# Reading a minibinder interface on a NADAR domain-containing protein

A methionine lay at the heart of the binding site, flanked by other methionines along one face of a helix. It belonged to the target, a NADAR domain-containing protein from an unclassified Weaselvirus. All structures and binding changes here were computed, not measured in the lab.

Target sequence: MFRKENFFLSNFYPARVEYEGKVYETSEHAFQAAKTLDEDEREWVRLADGPKEAKARGRKVTLRPDWDERIATKQMAKILKSKFSDPELREKLLATGGKTLIEGNYWHDNKWGVCLCEKCPGEGTNTLGMILSMIRMMIKNAS

Starting 64-residue minibinder: QKKNDFEKIDEESLKEVNEKLKDDFSEKERELFLIMALAFGVNKKELREMAKLLKSMKKEIKKQ

This is the structural model for those sequences.
Amino acid sequence: MFRKENFFLSNFYPARVEYEGKVYETSEHAFQAAKTLDEDEREWVRLADGPKEAKARGRKVTLRPDWDERIATKQMAKILKSKFSDPELREKLLATGGKTLIEGNYWHDNKWGVCLCEKCPGEGTNTLGMILSMIRMMIKNAS
Amino acid sequence: QKKNDFEKIDEESLKEVNEKLKDDFSEKERELFLIMALAFGVNKKELREMAKLLKSMKKEIKKQ
Repeated sequence: MFRKENFFLSNFYPARVEYEGKVYETSEHAFQAAKTLDEDEREWVRLADGPKEAKARGRKVTLRPDWDERIATKQMAKILKSKFSDPELREKLLATGGKTLIEGNYWHDNKWGVCLCEKCPGEGTNTLGMILSMIRMMIKNAS
Repeated sequence: QKKNDFEKIDEESLKEVNEKLKDDFSEKERELFLIMALAFGVNKKELREMAKLLKSMKKEIKKQ
């Protein structure tokens, strides 16, 4: 889990995210809104009071017909690229240096992170960490 | 601008990197990698750097 000085890496961190013509209070709001093509549902998610409520609303939207792991990953990549277009967040991300960014959890999420529980063999895909590390690399490579 | 250093990725570059990753990564993991690379619009150099990063990350994630 991204906590304390690394909380800015979390989808729950307050950050201005522009996604498909609208502004969201966190990347979690944007990601949950991306699950639906219904503009009323997108607005309902966007206006959620905090990222925990945005996530709850995201479980209730009408999923877009093409929603799957590939589309979810593509949208998260777009969303996080927008989040880290902010100069302050870019500097924070660069300050992590070459550290391996792993989103650990204990609730069996082996897609976005790595589940550290005794039953999971530590083989999570860490997709969130991959996206964040790639953005860090691209920022560093842009002179 | 370093335009000559920004070679666009092509099918050969994607195939090369995919082959280099196949021993350490599942087909699903490789598909997600390619999705991210295409979404970010990386060049050939960046594609190879991303593959190195992924291998390094996999080693750090592995547990006994």

That central residue was target M134, and its companions were M130, M137 and M138. Binder helices 3 and 4 covered this greasy patch, with helix 3 extending to the target's charged E69 and R70, and helix 4 to target loops around T100 and V114. Each mutant was built on and compared with the template, meaning the best design so far. Replacements always refer to the binder.

## 1. M36->F + E49->L + M57->T

Binder M36 lay against target T73, M130, I131 and M134, E49 hydrogen-bonded to target N141, and M57 touched target T100, N126, G129 and M130. The mutant's predicted affinity was lower than the template's, and it was set aside.

F36 kept only target I131 and M134, T57 kept only T100, and L49 had no steady partner. A rigid ring and a short threonine may have followed the surface less well than flexible methionines, though the lost hydrogen bond could also have mattered.

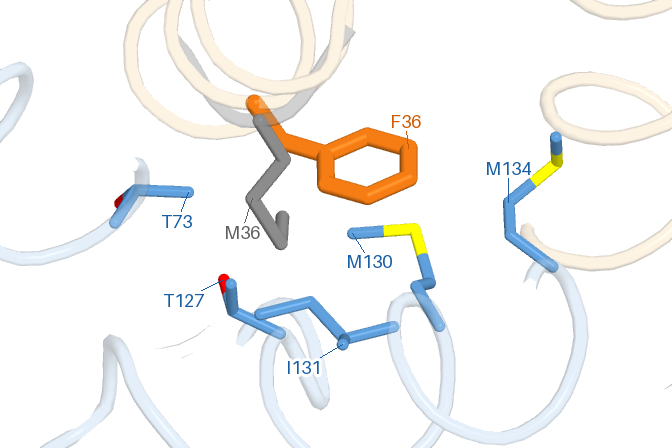
M36->F near target T73, M130, I131 and M134, with the old binder laid onto the new pose, the old side chain gray, the new one orange and target residues blue. Only one of the repeated predictions is pictured each time, with dashes for its possible hydrogen bonds; some don't hold up in repeat predictions, and the text doesn't count them.

## 2. L32->M + I35->D

On helix 3, L32 touched target E69 and T73, and I35 touched target R70 and K74. Per the model, the pair probably left recognition about intact, and the template stayed.

M32 met target T73 and T127, while D35 formed a salt bridge with target R70. At this charged edge, an ion pair may have offset the lost hydrophobic contact.

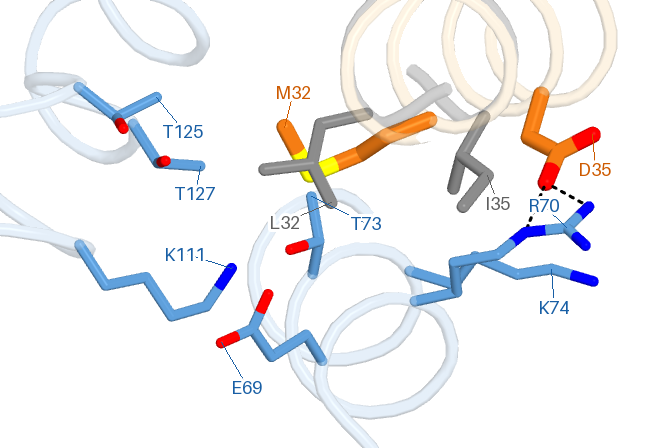
L32->M + I35->D beside target E69, R70, T73, K74 and T127.

## 3. E29->N + M36->K + A39->S

Binder E29 grazed target T125 and A39 grazed target A77, while M36 sat on the methionine patch. Notably, these replacements weakened predicted affinity greatly and were dropped.

The binder could not be placed reliably, so there were no new contacts to trust. Burying a lysine's charge among nonpolar side chains seemed the likeliest cause, although it was not tested alone.

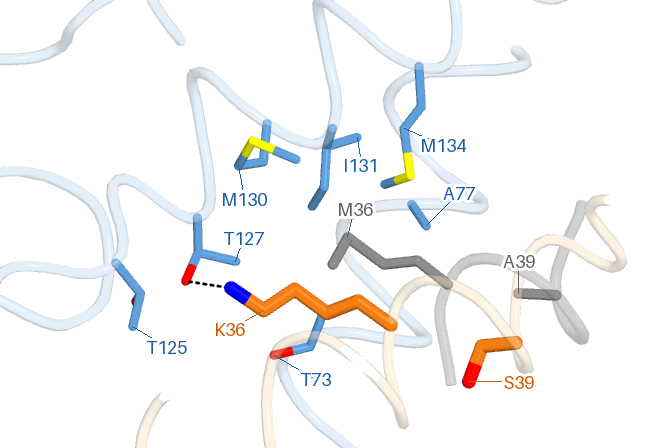
M36->K + A39->S with target T73, A77, M130, I131 and M134.

## 4. E49->Q + L54->F

On helix 4, E49 hydrogen-bonded to target N141 and L54 rested on target M130. Set against the template, the mutant was predicted to bind tighter, and it became the new template.

Q49 kept the hydrogen bond and added contact with target M137, while F54 stayed on M130. A neutral amide may have suited a methionine neighbour better than a charge did, and aromatic rings often pair well with methionine sulfur. Either could have supplied the gain.

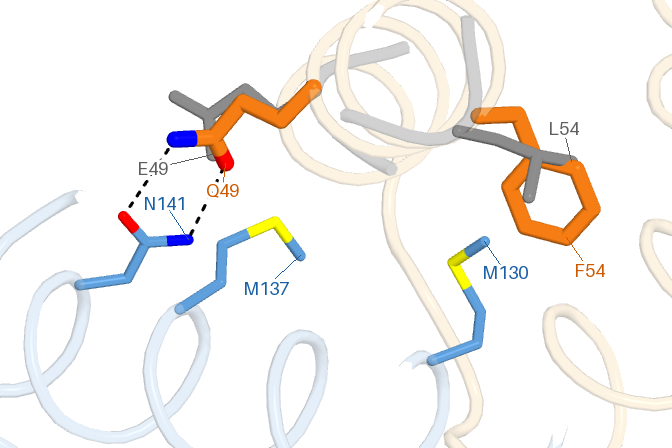
E49->Q + L54->F with target M130, M137 and N141.

## 5. E7->K + F25->V + M36->I

E7 in helix 1 and F25 in a loop had no lasting target contact, whereas M36 touched target M130, I131 and M134. Seemingly, the mutant's computed affinity was about the same, so the template was retained.

K7 and V25 stayed off the interface. I36 held the same partners and added target T73, suggesting that another sizeable aliphatic residue could stand in for methionine.

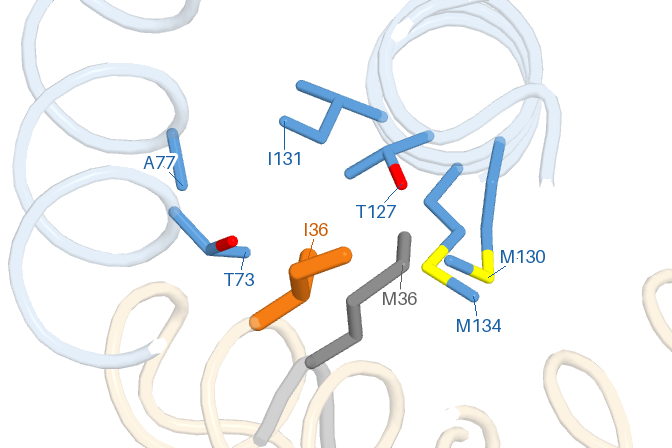
M36->I among target T73, M130, I131 and M134.

## 6. V42->E + F54->I

V42, in the loop between helices 3 and 4, brushed target M134, and F54 leaned on target M130. Per the model, the pair probably impaired recognition severely, and it was discarded.

E42 found no steady partner and I54 still touched M130, so the contacts hardly explained so large a loss. A charge near the greasy patch and the missing ring were both possible causes.

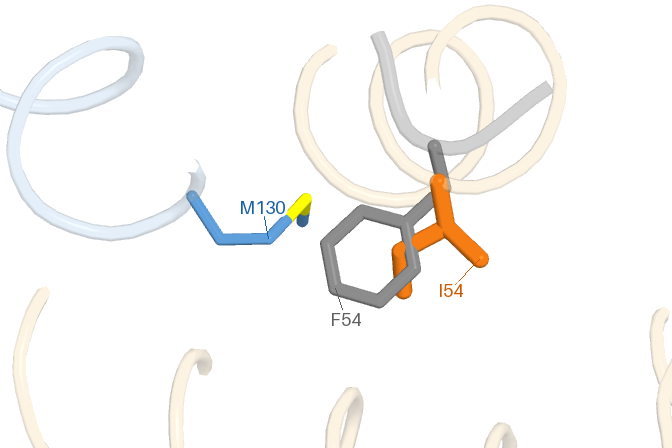
F54->I next to target M130.

## 7. E31->Q + Q49->E + L53->A

Binder E31 touched target R70, Q49 engaged target M137 and N141, and L53 covered target M130, S133 and M134. This combination weakened predicted affinity and was not kept.

Q31 and A53 both lost steady contact, while E49 retained the glutamine's partners. Alanine was probably too short to cover the patch, though the charge changes at 31 and 49 may have contributed.

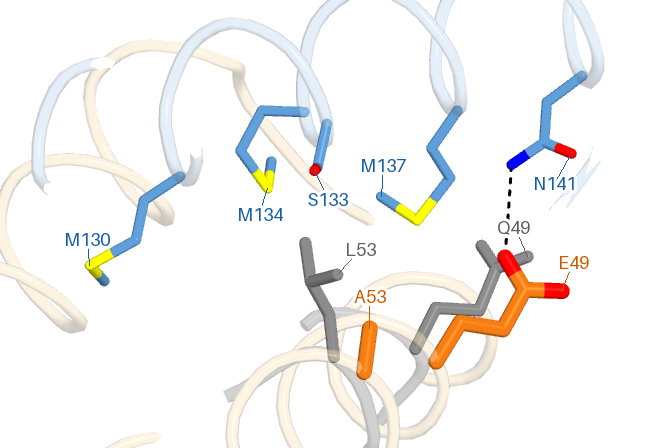
Q49->E + L53->A with target M130, S133, M134, M137 and N141.

## 8. I35->Q + E46->L + Q49->F

Binder I35 lay against target R70 and T73, and E46 against target M137 and M138. Q49 touched M137 and hydrogen-bonded to target N141. Versus the template, the mutant was predicted to bind far more weakly, and it was dropped.

No dependable binding arrangement emerged. Since position 35 had tolerated aspartate, suspicion fell more on helix 4, where neither new side chain could hydrogen-bond to N141.

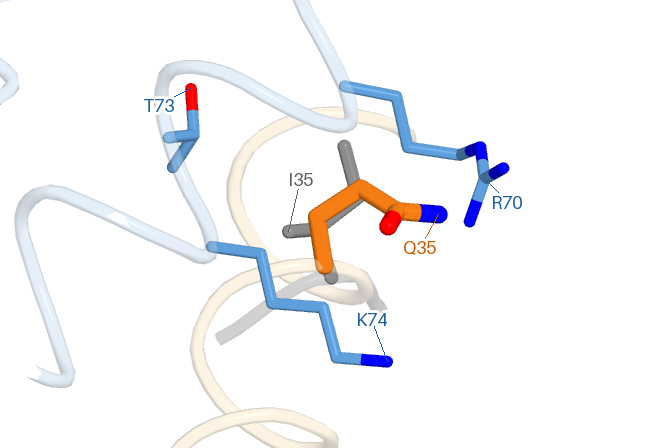
I35->Q beside target R70, T73 and K74.

## 9. F40->R

F40, near the end of helix 3, nestled among target A77, K81, M134, I135 and M138. The mutant's modelled affinity appeared far lower, so the template stood.

The model could not settle on a placement for the binder. Arginine presumably brought a positive charge into a mostly nonpolar pocket, with target K81 close enough to repel it.

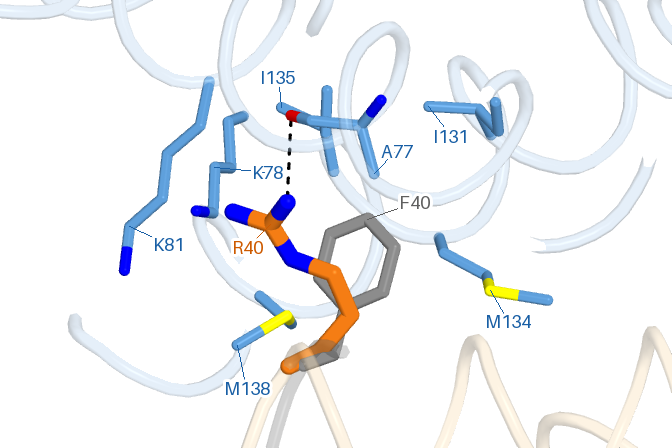
F40->R with target A77, K81, M134, I135 and M138.

## 10. I61->H

Near the end of helix 4, I61 rested on the target's loop residues I102 and V114. Per the model, histidine probably impaired recognition, and isoleucine stayed.

H61 kept V114 and hydrogen-bonded to the backbone of target G122, but lost I102. Binder M36 and L53 also lost contact with target M134. The new polar bond apparently did not repay the lost hydrophobic packing.

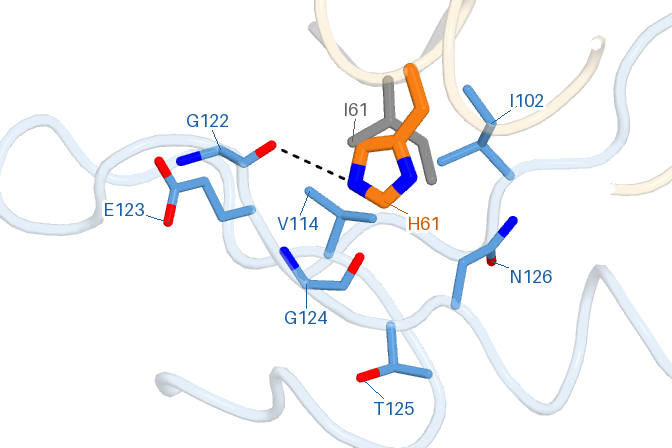
I61->H near target I102, V114 and G122.

## 11. E31->L + E46->W

Binder E31 touched target R70, and E46 lay along target M137 and M138. Of note, the pair sharply weakened predicted affinity and was set aside.

The binder adopted a different pose, in which L31 had no steady partner and W46 touched target M130 and hydrogen-bonded to T127. The bulky indole may not have fitted the original arrangement, so its new contacts were no evidence of a better fit.

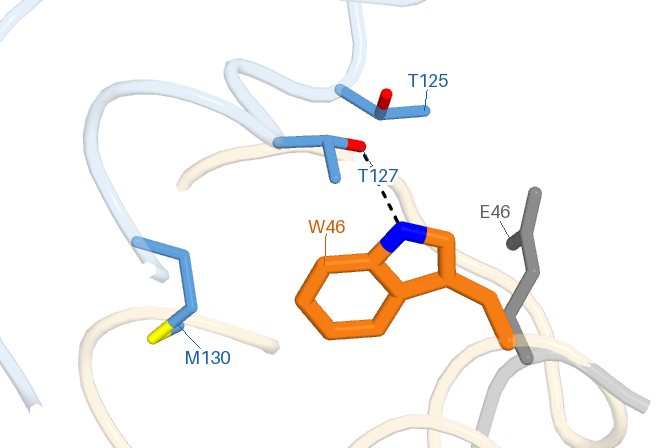
E46->W with target T125, T127 and M130, the old binder laid onto the new pose.

## 12. F40->L

Binder F40 occupied the pocket formed by target A77, K81, M134, I135 and M138. Compared with the template, the mutant was predicted to bind tighter, and it took over as template.

L40 kept all those partners and added a backbone hydrogen bond with K81. Along helix 3, L32 regained target E69 and T73, and I35 regained target K74. Leucine, unlike arginine, preserved the pocket's nonpolar character, and its smaller size may have let the helix settle closer.

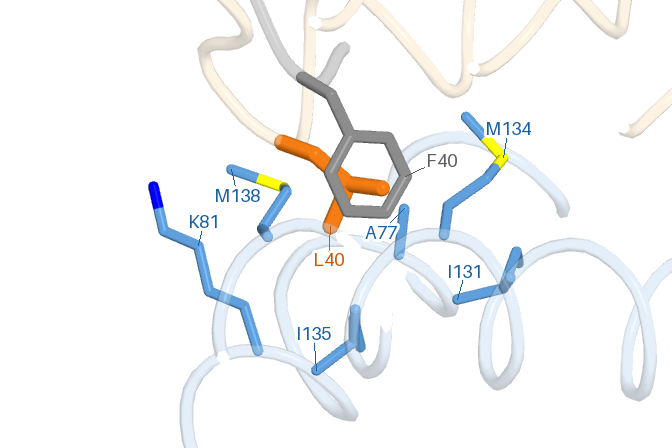
F40->L among target A77, K81, M134, I135 and M138.

## 13. E31->L + A39->L + L53->M

Binder E31 formed a salt bridge with target R70, A39 touched target K74, and L53 covered target M130, S133 and M134. Seemingly, computed affinity was lower, and the template was unchanged.

L31 only grazed R70, and M53 lost M130. L39 additionally reached target K78, but neighbouring L40 lost target A77 and its hydrogen bond with K81. Extra bulk at 39 may have unseated the helix, although any of these replacements could have contributed.

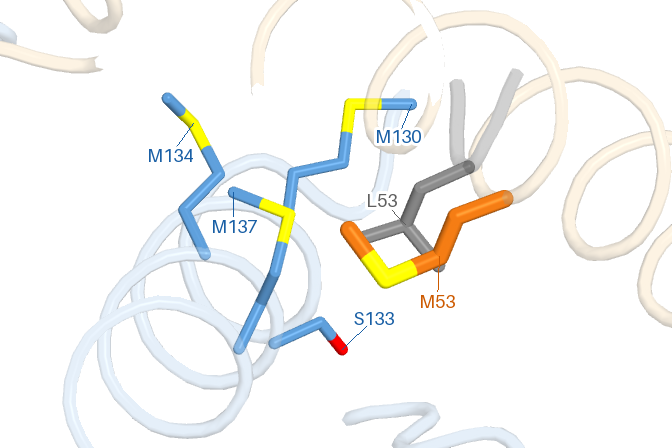
L53->M beside target M130, S133, M134 and M137.

## 14. M50->G + L53->I + S56->K

On helix 4, M50 touched target M134 and M137, L53 touched target M130, S133 and M134, and S56 had no steady partner. Per the model, the combination probably enhanced recognition, and it became the template.

G50 only skimmed the patch, I53 lay on target M130 and M137, and K56 brushed target G98 and T100. On helix 3, F33 gained target M130 and M134, and E29 gained target T125. Glycine usually destabilizes helices, but removing a side chain here may have made room for repacking. No single replacement could be credited.

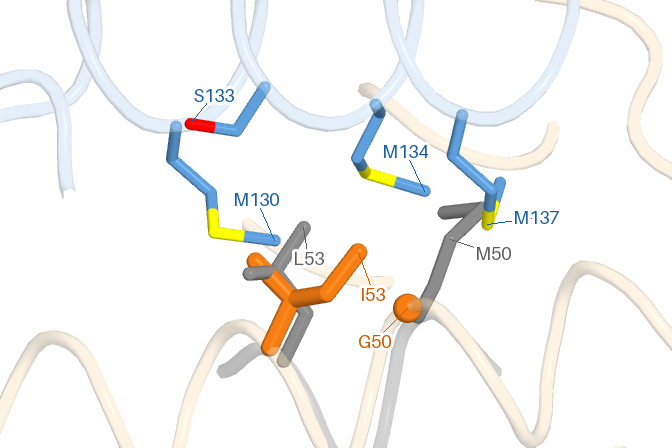
M50->G + L53->I with target M130, S133, M134 and M137.

## 15. N18->D + E29->D

N18 in helix 2 made no lasting target contact, while E29 touched target T125. The pair left predicted affinity about as it was and was not adopted.

D18 remained off the interface, and the shorter D29 just reached T125, suggesting that this peripheral contact contributed little.

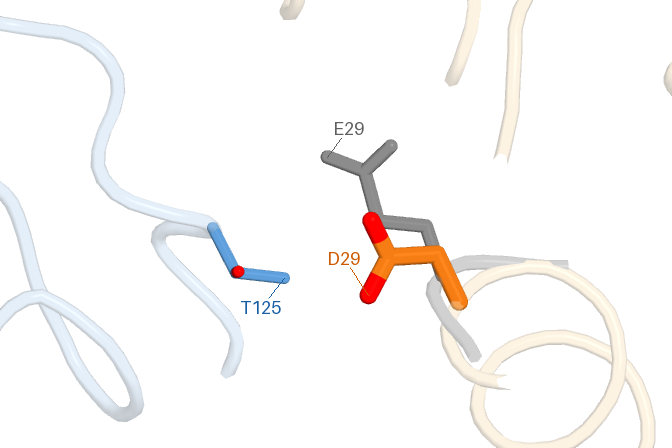
E29->D next to target T125.

## 16. F33->L + M36->T

Binder F33 and M36 shared target M130 and M134, and M36 also met target T73 and I131. Against the template, the mutant was predicted to bind more weakly, so it was dropped.

L33 lost M130, T36 lost T73, and nearby binder L32 came away from target E69 and R70. Smaller side chains probably filled the centre less well. Threonine also introduced a hydroxyl where the nonpolar isoleucine had been tolerated.

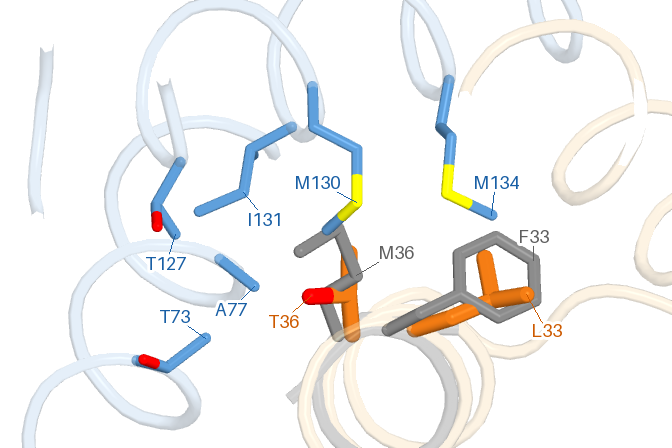
F33->L + M36->T among target T73, M130, I131 and M134.

## 17. L32->T + L38->E

On helix 3, L32 rested against target E69 and R70, while L38 had no steady partner. The mutant's modelled affinity seemed about the same, and the template stayed.

T32 made only glancing contact with target T73, K111 and T127, and E38 stayed off the interface. Leucine's packing at this polar rim was apparently dispensable.

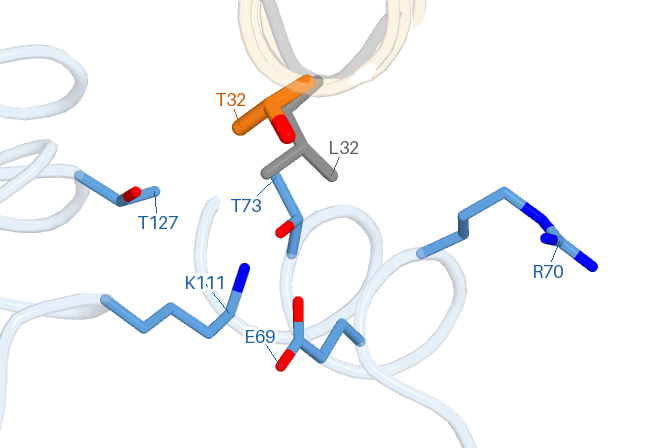
L32->T with target E69, R70, T73, K111 and T127.

## 18. N4->E + L32->T

N4 in helix 1 had no lasting target contact, and L32 again touched target E69 and R70. Per the model, recognition was probably left about intact, and the template was retained.

E4 found no partner, and T32 brushed the same residues as before. Binder E31 lost its salt bridge with R70 and M36 lost target T73, suggesting that neither contact was essential.

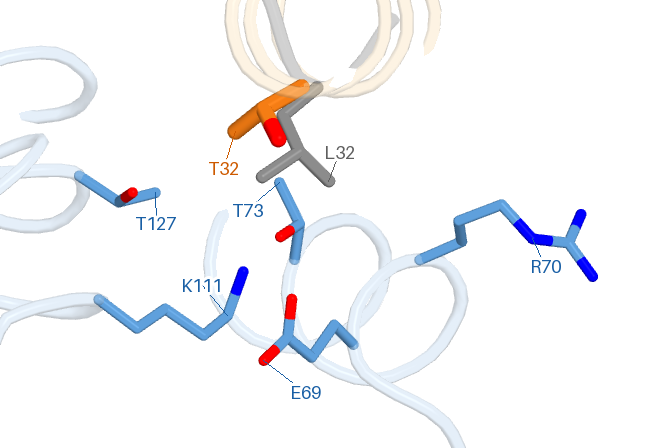
L32->T near target E69, R70, T73, K111 and T127.

## The resulting design and the target's preferences

The best design was mutant 14, predicted to bind far better than the start, with a confidently modelled interface. It carried F40->L + E49->Q + M50->G + L53->I + L54->F + S56->K.

Final sequence: QKKNDFEKIDEESLKEVNEKLKDDFSEKERELFLIMALALGVNKKELRQGAKIFKKMKKEIKKQ

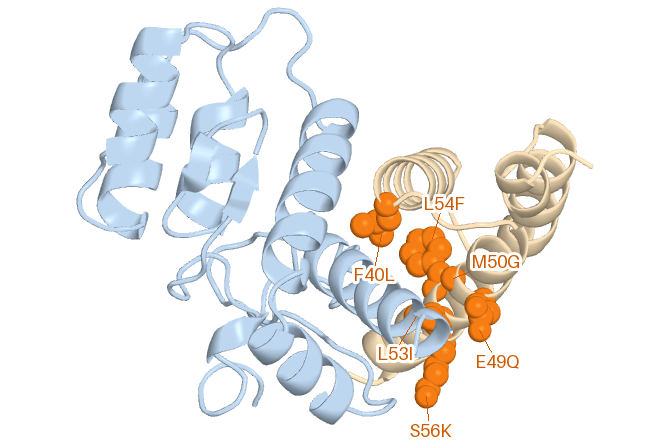
The whole final complex, with the target pale blue, the binder pale orange and side chains that differ from the start as orange spheres.

Above all, the predictions favored a snug nonpolar cover for the target's methionine patch. The clearest evidence came from single replacements: binder position 40 preferred leucine to phenylalanine and rejected arginine, and position 61 preferred isoleucine to histidine against the target loops. Combined replacements pointed less firmly to methionine or isoleucine at 36, phenylalanine at 33 and 54, methionine at 57, and isoleucine at 53 alongside glycine at 50 and lysine at 56.

Around that centre, the predictions favored polar partners, with binder E31 facing target R70, and E46 and Q49 facing target M137 and N141. Positions 29, 32 and 35 accepted some variation. The changes to avoid, mostly judged in combination, were new charges at 36, 40 or 42, short side chains at 36, 53 or 57, extra bulk at 36 or 39, and hydrophobic replacements at 31, 46 or 49.